The target was a bacterial peptide-methionine (S)-S-oxide reductase.

Its sequence: MAKVGFGGGCHWCTEGVFQALRGVTQVDQGFLQSMAPADTWAEGVIVTFDPTVIGLTTLSEVHLRTHSATRARSLQSKYRSAIYIFEESQRHEAEQAVARLGEESSETVHTLVLSFAGFKASDARYQNYYRTDPSRPFCQRYIDPKLAYIRQHYSAFALPR

The starting minibinder: QPVDVDSLSLEEFAEHMAKVMEMMIEAIEAVERGDKEELERILEELKEYDPEKYEEYKDELMKMWKEANQ

A model of the two together, with the target as the first chain:
Amino acid sequence: MAKVGFGGGCHWCTEGVFQALRGVTQVDQGFLQSMAPADTWAEGVIVTFDPTVIGLTTLSEVHLRTHSATRARSLQSKYRSAIYIFEESQRHEAEQAVARLGEESSETVHTLVLSFAGFKASDARYQNYYRTDPSRPFCQRYIDPKLAYIRQHYSAFALPR
Amino acid sequence: QPVDVDSLSLEEFAEHMAKVMEMMIEAIEAVERGDKEELERILEELKEYDPEKYEEYKDELMKMWKEANQ
Repeated sequence: MAKVGFGGGCHWCTEGVFQALRGVTQVDQGFLQSMAPADTWAEGVIVTFDPTVIGLTTLSEVHLRTHSATRARSLQSKYRSAIYIFEESQRHEAEQAVARLGEESSETVHTLVLSFAGFKASDARYQNYYRTDPSRPFCQRYIDPKLAYIRQHYSAFALPR
Repeated sequence: QPVDVDSLSLEEFAEHMAKVMEMMIEAIEAVERGDKEELERILEELKEYDPEKYEEYKDELMKMWKEANQ
């Protein structure tokens, strides 16, 4: 099992997106910290995954394509878009994913690649927001379109409804 | 009047984000009810509370409004 963190966008939505992917075994919703100067706490998730089933490149692409990464933000921003690596061996692959999406996009992609330094879980009542009741209007209006995108463009990794 | 989000402690930021998300839930429920006055009130409250999240969410909420009510 491997781990990677993702920040940017709504972390309830990010949780639901990654929970829908084959090979993702756990998603921890909360707040992520990197090393100084990016040691401010920002919203995000930790994804635990089986790298024999789904790779870091695919996970990174899914994140970049399911949240808005076009706003420039400082390293200290609590709303920063970021990929948090747990091992230095992950850095090059994460950076290549960001660079590739930047070349394919008509807008600049501002997603940072940062070292993981800390995590704090969000309140238990917000954990598994999608799975707890996917019929809620927030889930249907805000999360379901992202899941439909995954089923259309990442069908090899899409879990059944 | 806007909250300086970057100055918040972790606990304060967690409470702030919970409130932003509650406003989003209420806004989407107003969309579902066809209650435009309530949606506009929530958008003004969000703009005052967190201008950056207001700018991030306002276009998506208006798109949802059009899809549900037009």

Every structure here was modeled, and every effect on binding is an estimate that has not been tested by experiment.

Our first mutant changed the binder's Phe13 to Tyr and Glu22 to Val, both in helix 1, and this made predicted binding weaker. Phe13 had rested against the target's Phe31, Ala42, Lys78 and Tyr79. Tyrosine kept most of that, trading Ala42 for a hydrogen bond to the target's Glu43, while Val22 gave up a faint contact with the target's Tyr126. The binder's Ala14 and Ile25 also lost packing. Those losses may have outweighed the hydrogen bond, but we could not blame either mutation alone. The starting design remained the baseline.

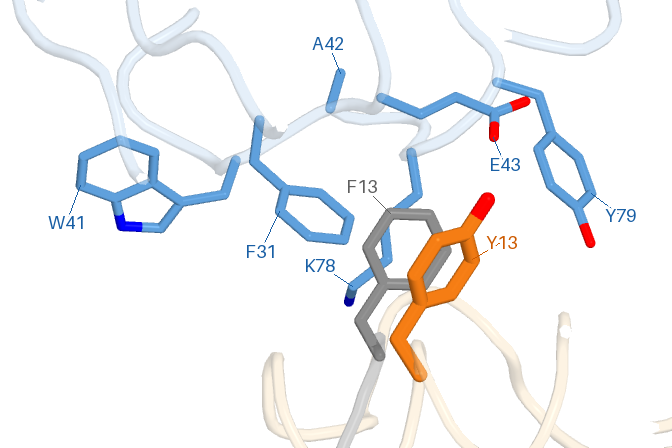
Phe13 to Tyr near the target's Phe31, Glu43, Lys78 and Tyr79, with the old side chain gray, the new one orange and target residues blue. Dashes in these pictures mark polar contacts in a single prediction; the description keeps to bonds found in a majority of the models.

Next came Tyr57 to Asn, in helix 3. Per the model, binding moved neither up nor down relative to the baseline. The tyrosine had leaned on the target's Tyr142, and asparagine hydrogen-bonded to it instead, while the binder's Met24 and Ile28 picked up contact with the same ring. That exchange apparently broke even, and we kept Tyr57.

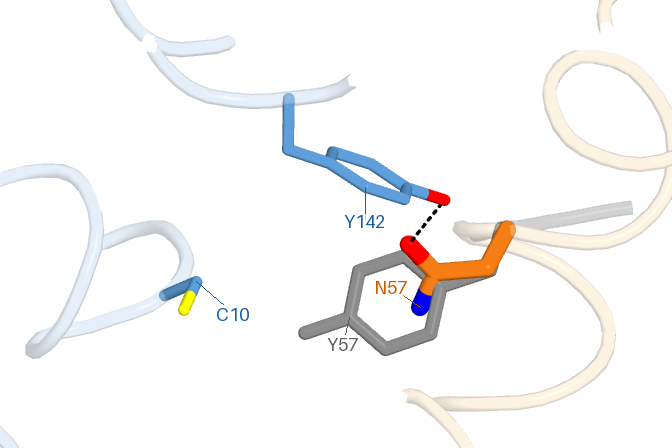
Tyr57 to Asn, with the target's Cys10 and Tyr142.

Carrying Glu29 to Lys, the binder formed a predicted interaction that matched the baseline's. Both side chains only grazed the target's Pro137 from helix 1. With no charged partner in contact, reversing the charge presumably had little to act on, and the mutation was left behind.

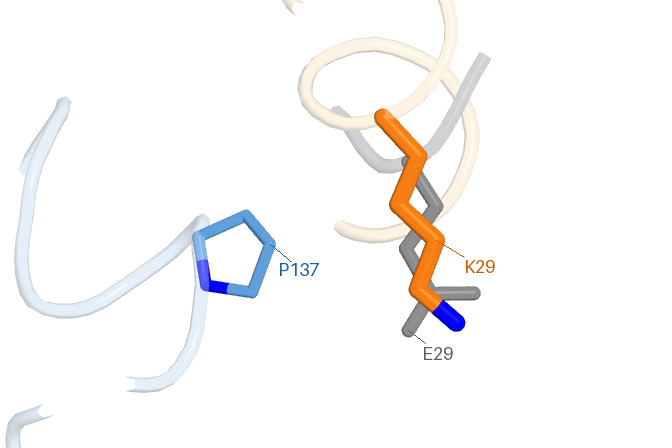
Glu29 to Lys beside the target's Pro137.

Here was the takeaway for Asp6 to Ser together with Ala14 to Phe: modeled binding deteriorated. Asp6, in the opening loop, had hydrogen-bonded to the backbone of the target's Lys78, and serine lost that bond. In helix 1, Ala14 had touched just the target's Phe31, whereas phenylalanine also reached His11, Ser122 and Tyr126. Yet the binder's Phe13, Met21 and Ile25 each lost packing. The missing bond or the bulky ring could have been responsible, and we kept neither mutation.

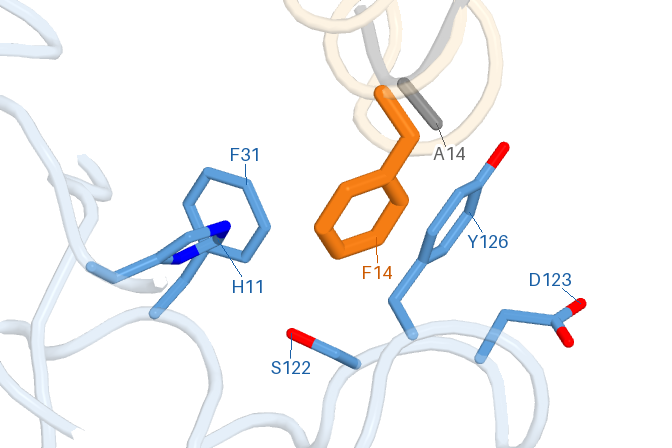
Ala14 to Phe near the target's His11, Phe31, Ser122 and Tyr126, with the old binder laid onto the new pose.

Changing Glu22 to Asn made predicted binding no different. Like glutamate, the shorter, neutral side chain merely brushed the target's Tyr126, and nothing else shifted. This position seemed to have no need of its charge. The baseline stood.

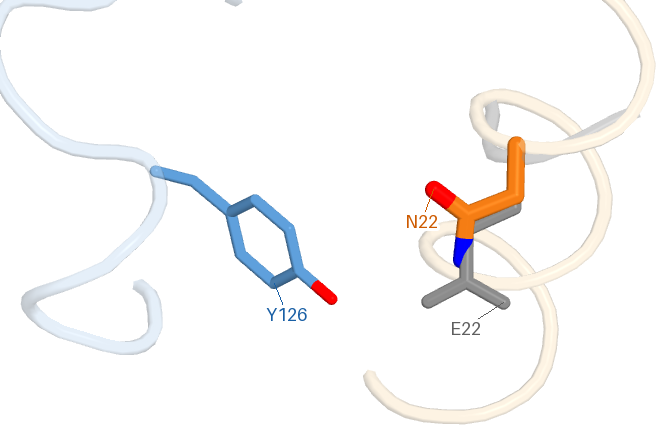
Glu22 to Asn beside the target's Tyr126.

After Glu60 to Met, in helix 3, modeled binding moved downward. Both residues lay against the target's Tyr142, so the direct contact did not explain the drop. Elsewhere, the binder's Ile25 left the target's Tyr129, and its Glu56 lost a salt bridge to the target's Arg73, though neither was clearly the cause. We kept the glutamate.

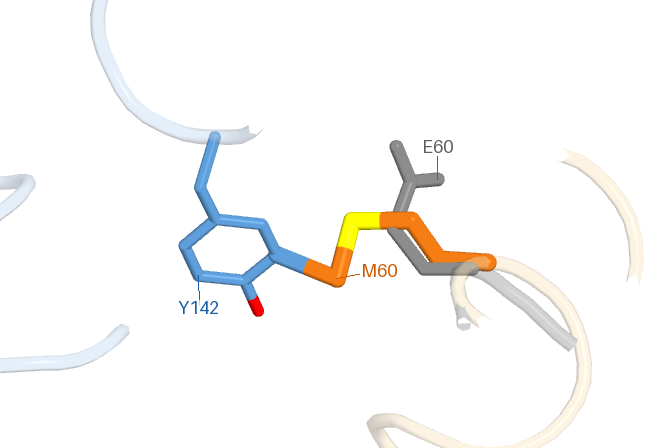
Glu60 to Met beside the target's Tyr142.

With Ser9 to Thr and Leu10 to Pro, where the opening loop enters helix 1, the predicted interaction was weaker than the baseline's. Ser9 had had little contact to lose. Leu10, however, had nestled among the target's Phe31, Trp41 and Lys120, and proline reached only Phe31. The binder's Ala14 and Ala18 lost contacts too. Leucine's nonpolar reach was probably missed, although the mutations were never separated. Both were dropped.

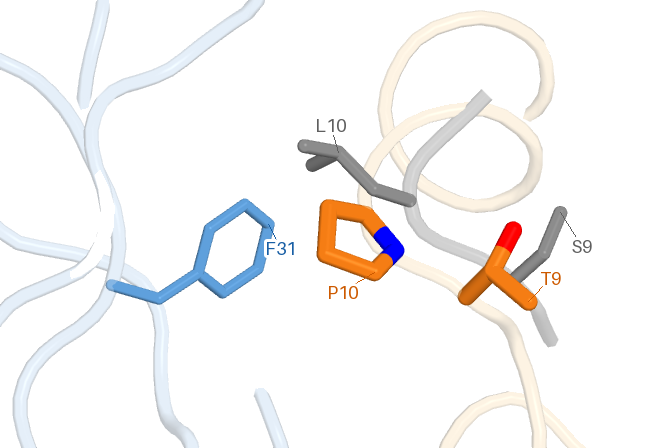
Leu10 to Pro and Ser9 to Thr near the target's Phe31, with the old binder laid onto the new pose.

The takeaway for Glu22 to Gln plus Glu56 to Ala was that computed binding held steady. Gln22 drifted out of contact, and Ala56, in helix 3, gave up the salt bridge to the target's Arg73. Why was that tolerated? Perhaps because the binder's Glu52 still paired with the same arginine. The baseline did not change.

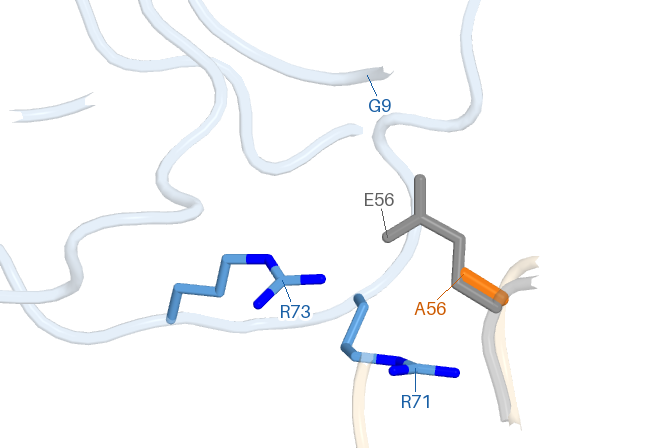
Glu56 to Ala, with the target's Gly9, Arg71 and Arg73.

Then came Ala18 to Phe and Glu52 to Asp, which made predicted binding stronger. In helix 1, position 18 still met the target's Tyr126, now with an aromatic ring in place of a methyl group. In helix 3, Asp52 kept glutamate's contact with the target's Tyr79 and its salt bridge to Arg73, and it engaged Arg71 as well. The binder's Met17 also gained contacts. Broader aromatic packing and a well-placed carboxylate were both plausible contributors, but neither was tested alone. This mutant became the baseline.

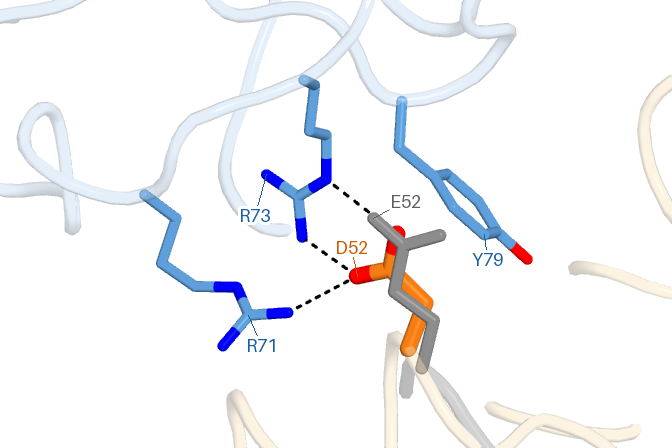
Glu52 to Asp, with the target's Arg71, Arg73 and Tyr79.

Following Met24 to Lys, in helix 1, the model's estimate of binding moved sharply downward. Lysine still lay against the target's Phe138 and Tyr142, as methionine had. But it brought a charge into an aromatic patch with no salt bridge to compensate, which likely cost a good deal. The binder's Ala14, Met17 and Ile25 also lost packing. Met24 stayed.

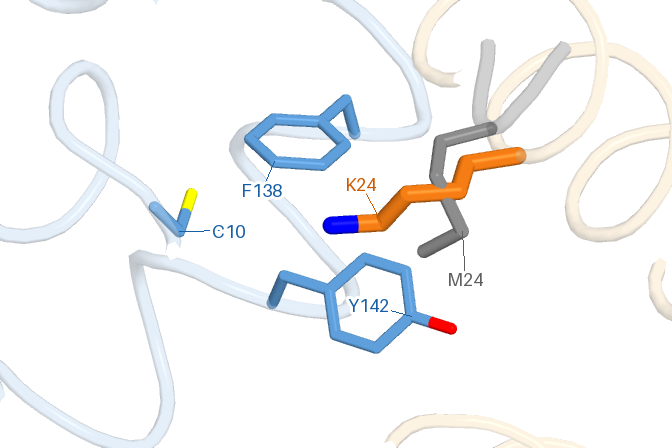
Met24 to Lys, with the target's Cys10, Phe138 and Tyr142.

Carrying Glu32 to Asp, further along helix 1, the binder matched the baseline in predicted binding. The shorter acid lost some packing against the target's Arg141 but preserved the salt bridge. Either chain length apparently served, and we retained Glu32.

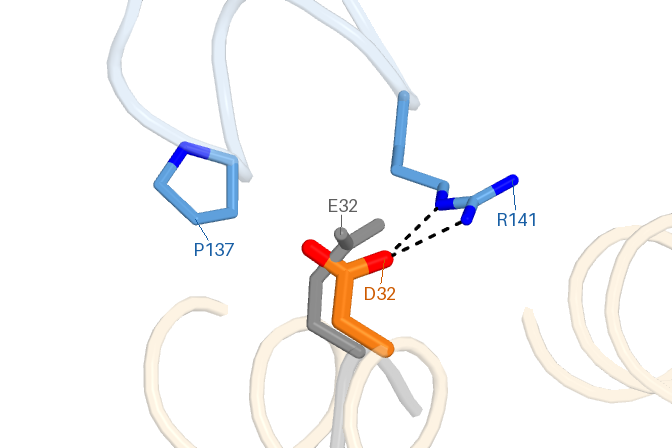
Glu32 to Asp, with the target's Pro137 and Arg141.

For Ile25 to Asp, also in helix 1, the takeaway was that modeled binding improved. Isoleucine had sat against the target's Trp12 and Phe138. Aspartate instead formed a salt bridge with the target's Arg136, touched Pro137 and hydrogen-bonded to the backbone of Phe138. Notice the contrast with Lys24 next door: this charge found polar partners, which probably paid for the lost hydrophobic contact. Asp25 joined the baseline.

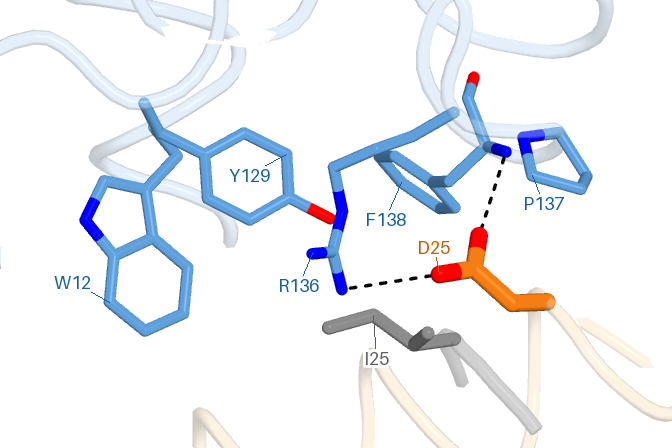
Ile25 to Asp, with the target's Trp12, Arg136, Pro137 and Phe138.

Met21 to Val left predicted binding no different. From the middle of helix 1, valine touched the same target residues as methionine: Trp12, Tyr129 and Phe138. A smaller nonpolar side chain seemed sufficient for this aromatic cluster, but with nothing gained, Met21 remained.

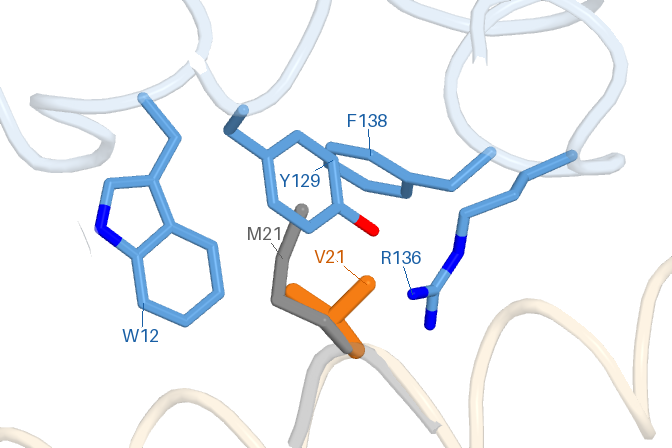
Met21 to Val among the target's Trp12, Tyr129 and Phe138.

Per the model, His16 to Arg moved binding neither up nor down. This helix 1 histidine had only skimmed the target's Tyr79, and arginine found no lasting partner. The binder's Asp25 also lost its salt bridge to the target's Arg136, hinting that the bridge was dispensable, although new packing around the target's Tyr142 may have compensated. We kept His16.

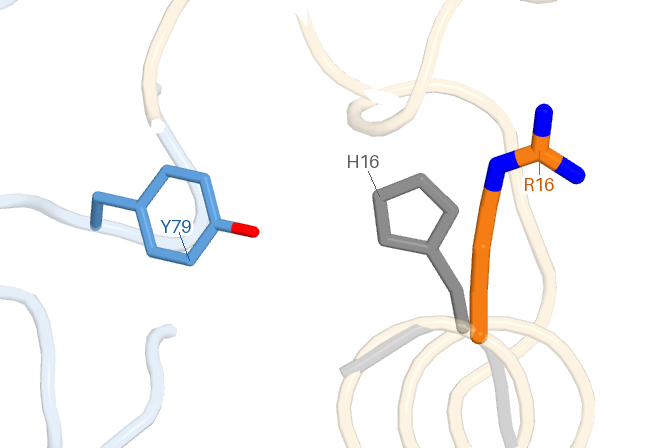
His16 to Arg near the target's Tyr79.

With Met64 to Phe, in helix 3, the computed interaction equaled the baseline's. Either side chain rested against the target's Arg141. The binder gained contacts with the target's Tyr142, but lost Glu32's salt bridge and Phe18's contact with the target's Tyr129. These shifts may have canceled out, and the baseline stood.

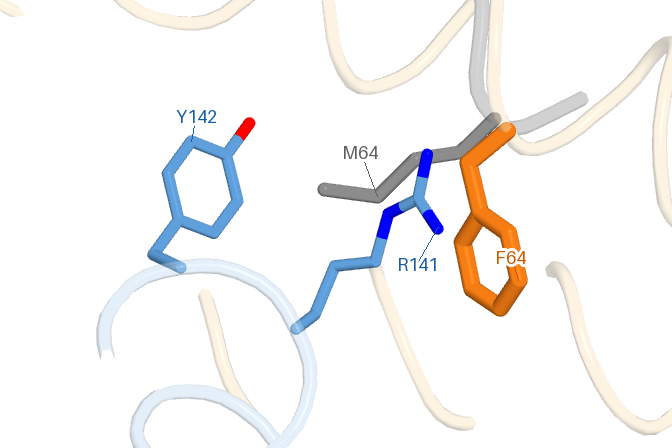
Met64 to Phe, with the target's Arg141 and Tyr142.

Now take Asp25 to Met, combined with that same Met64 to Phe: predicted binding deteriorated. Phe64 touched the target's Arg141 and Tyr142. Met25 lay against the target's Arg136 and Pro137, but could make neither aspartate's salt bridge nor its hydrogen bond to the Phe138 backbone. Since Phe64 alone had been neutral, position 25 was the likely cause, consistent with aspartate's earlier advantage over isoleucine. Both mutations were discarded.

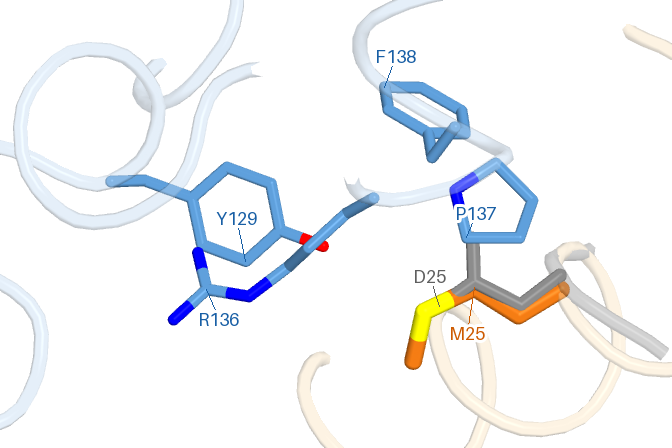
Asp25 to Met, with the target's Arg136, Pro137 and Phe138.

Glu55 to Phe made no difference to modeled binding. From helix 3, both residues were only just within reach of the target's Arg71. The large ring apparently had no surface to settle against, and it was not carried forward.

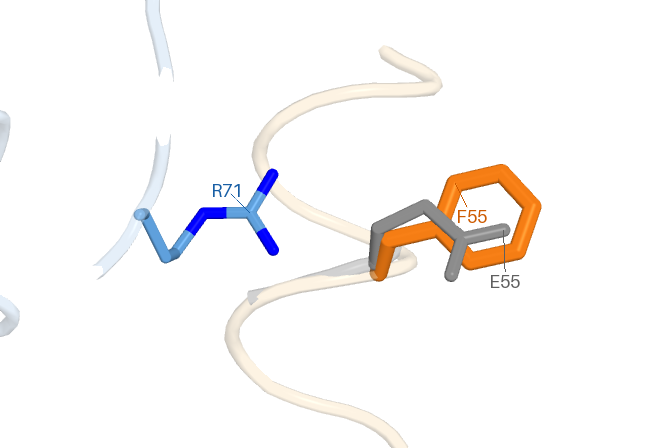
Glu55 to Phe near the target's Arg71.

After Glu11 to Gln, early in helix 1, predicted binding stayed level with the baseline. A glancing contact with the target's Arg125 gave way to equally light ones with Asp123 and Tyr126. The binder's Glu15 lost its salt bridge to the target's Arg125, suggesting that this pairing contributed little. We kept Glu11.

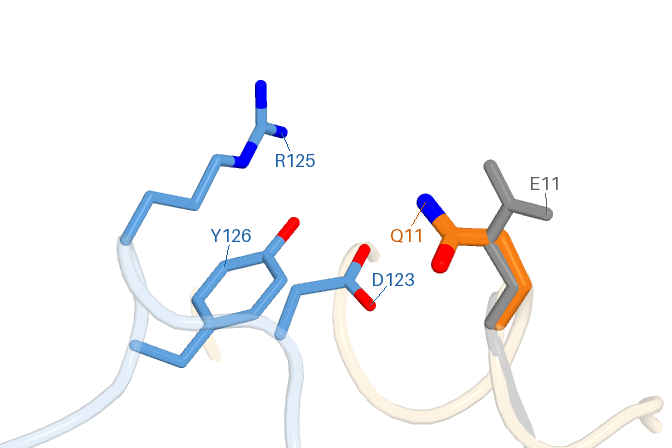
Glu11 to Gln, with the target's Asp123, Arg125 and Tyr126.

Carrying Met17 to Ser, in helix 1, the binder formed a stronger predicted interaction than the baseline did. Methionine had touched the target's Trp12 and Tyr79, and serine kept only Trp12. Meanwhile, the binder's Met21 reached the target's Cys10, and its Met24 and Ile28 met the target's Tyr142. Asp25's salt bridge and a hydrogen bond from the binder's Glu56 were lost. The smaller residue may have let the helix settle better, though similar Tyr142 contacts had appeared in neutral mutants, so the contacts did not fully explain the gain. Ser17 was kept.

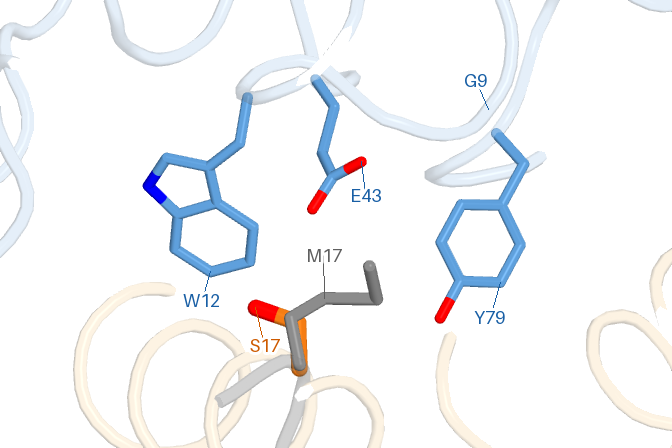
Met17 to Ser, with the target's Gly9, Trp12, Glu43 and Tyr79.

That mutant was the best design overall. It combined Met17 to Ser, Ala18 to Phe, Ile25 to Asp and Glu52 to Asp, had a confidently modeled interface, and was predicted to bind far better than the start.

Its sequence: QPVDVDSLSLEEFAEHSFKVMEMMDEAIEAVERGDKEELERILEELKEYDPDKYEEYKDELMKMWKEANQ

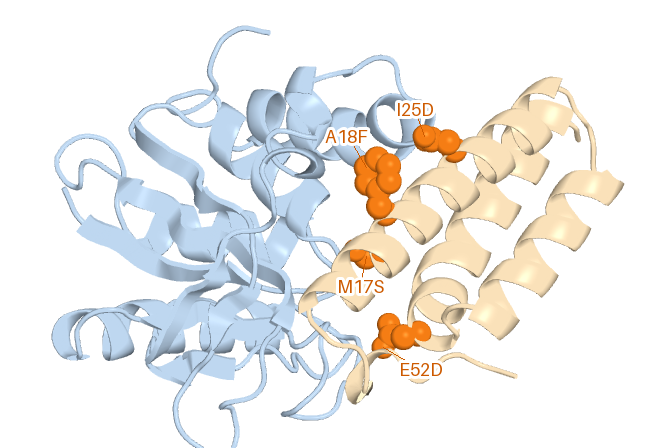
The whole final complex, with the target pale blue, the binder pale orange and the side chains that differ from the start as orange spheres.

So what did this target want from a binder? The predictions favored a largely nonpolar face on helix 1. The binder's Leu10 and Phe13 covered the region around the target's Phe31, while Phe18, Met21 and Met24 met the aromatic surface formed by the target's Trp12, Tyr126, Tyr129, Phe138 and Tyr142. Valine also served at position 21, and position 17 did better with a small serine than with methionine.

The predictions also favored acids where partners were waiting. Aspartate at binder position 25 beat both hydrophobic alternatives, and its hydrogen bond to the target's Phe138 backbone survived in the final design when its salt bridge did not. Asp52 faced the target's Arg71 and Arg73, though its benefit was never separated from Phe18's. Either acid at position 32 paired with the target's Arg141, and the binder's Asp6 held the backbone of the target's Lys78.

Above all, the predictions argued against lysine at binder position 24. They also disfavored methionine at 60 and, less certainly because these came in pairs, proline at 10, tyrosine at 13, phenylalanine at 14 and serine at 6. Single mutations at the fringe, at binder positions 11, 16, 22, 29 and 55, offered no predicted gain.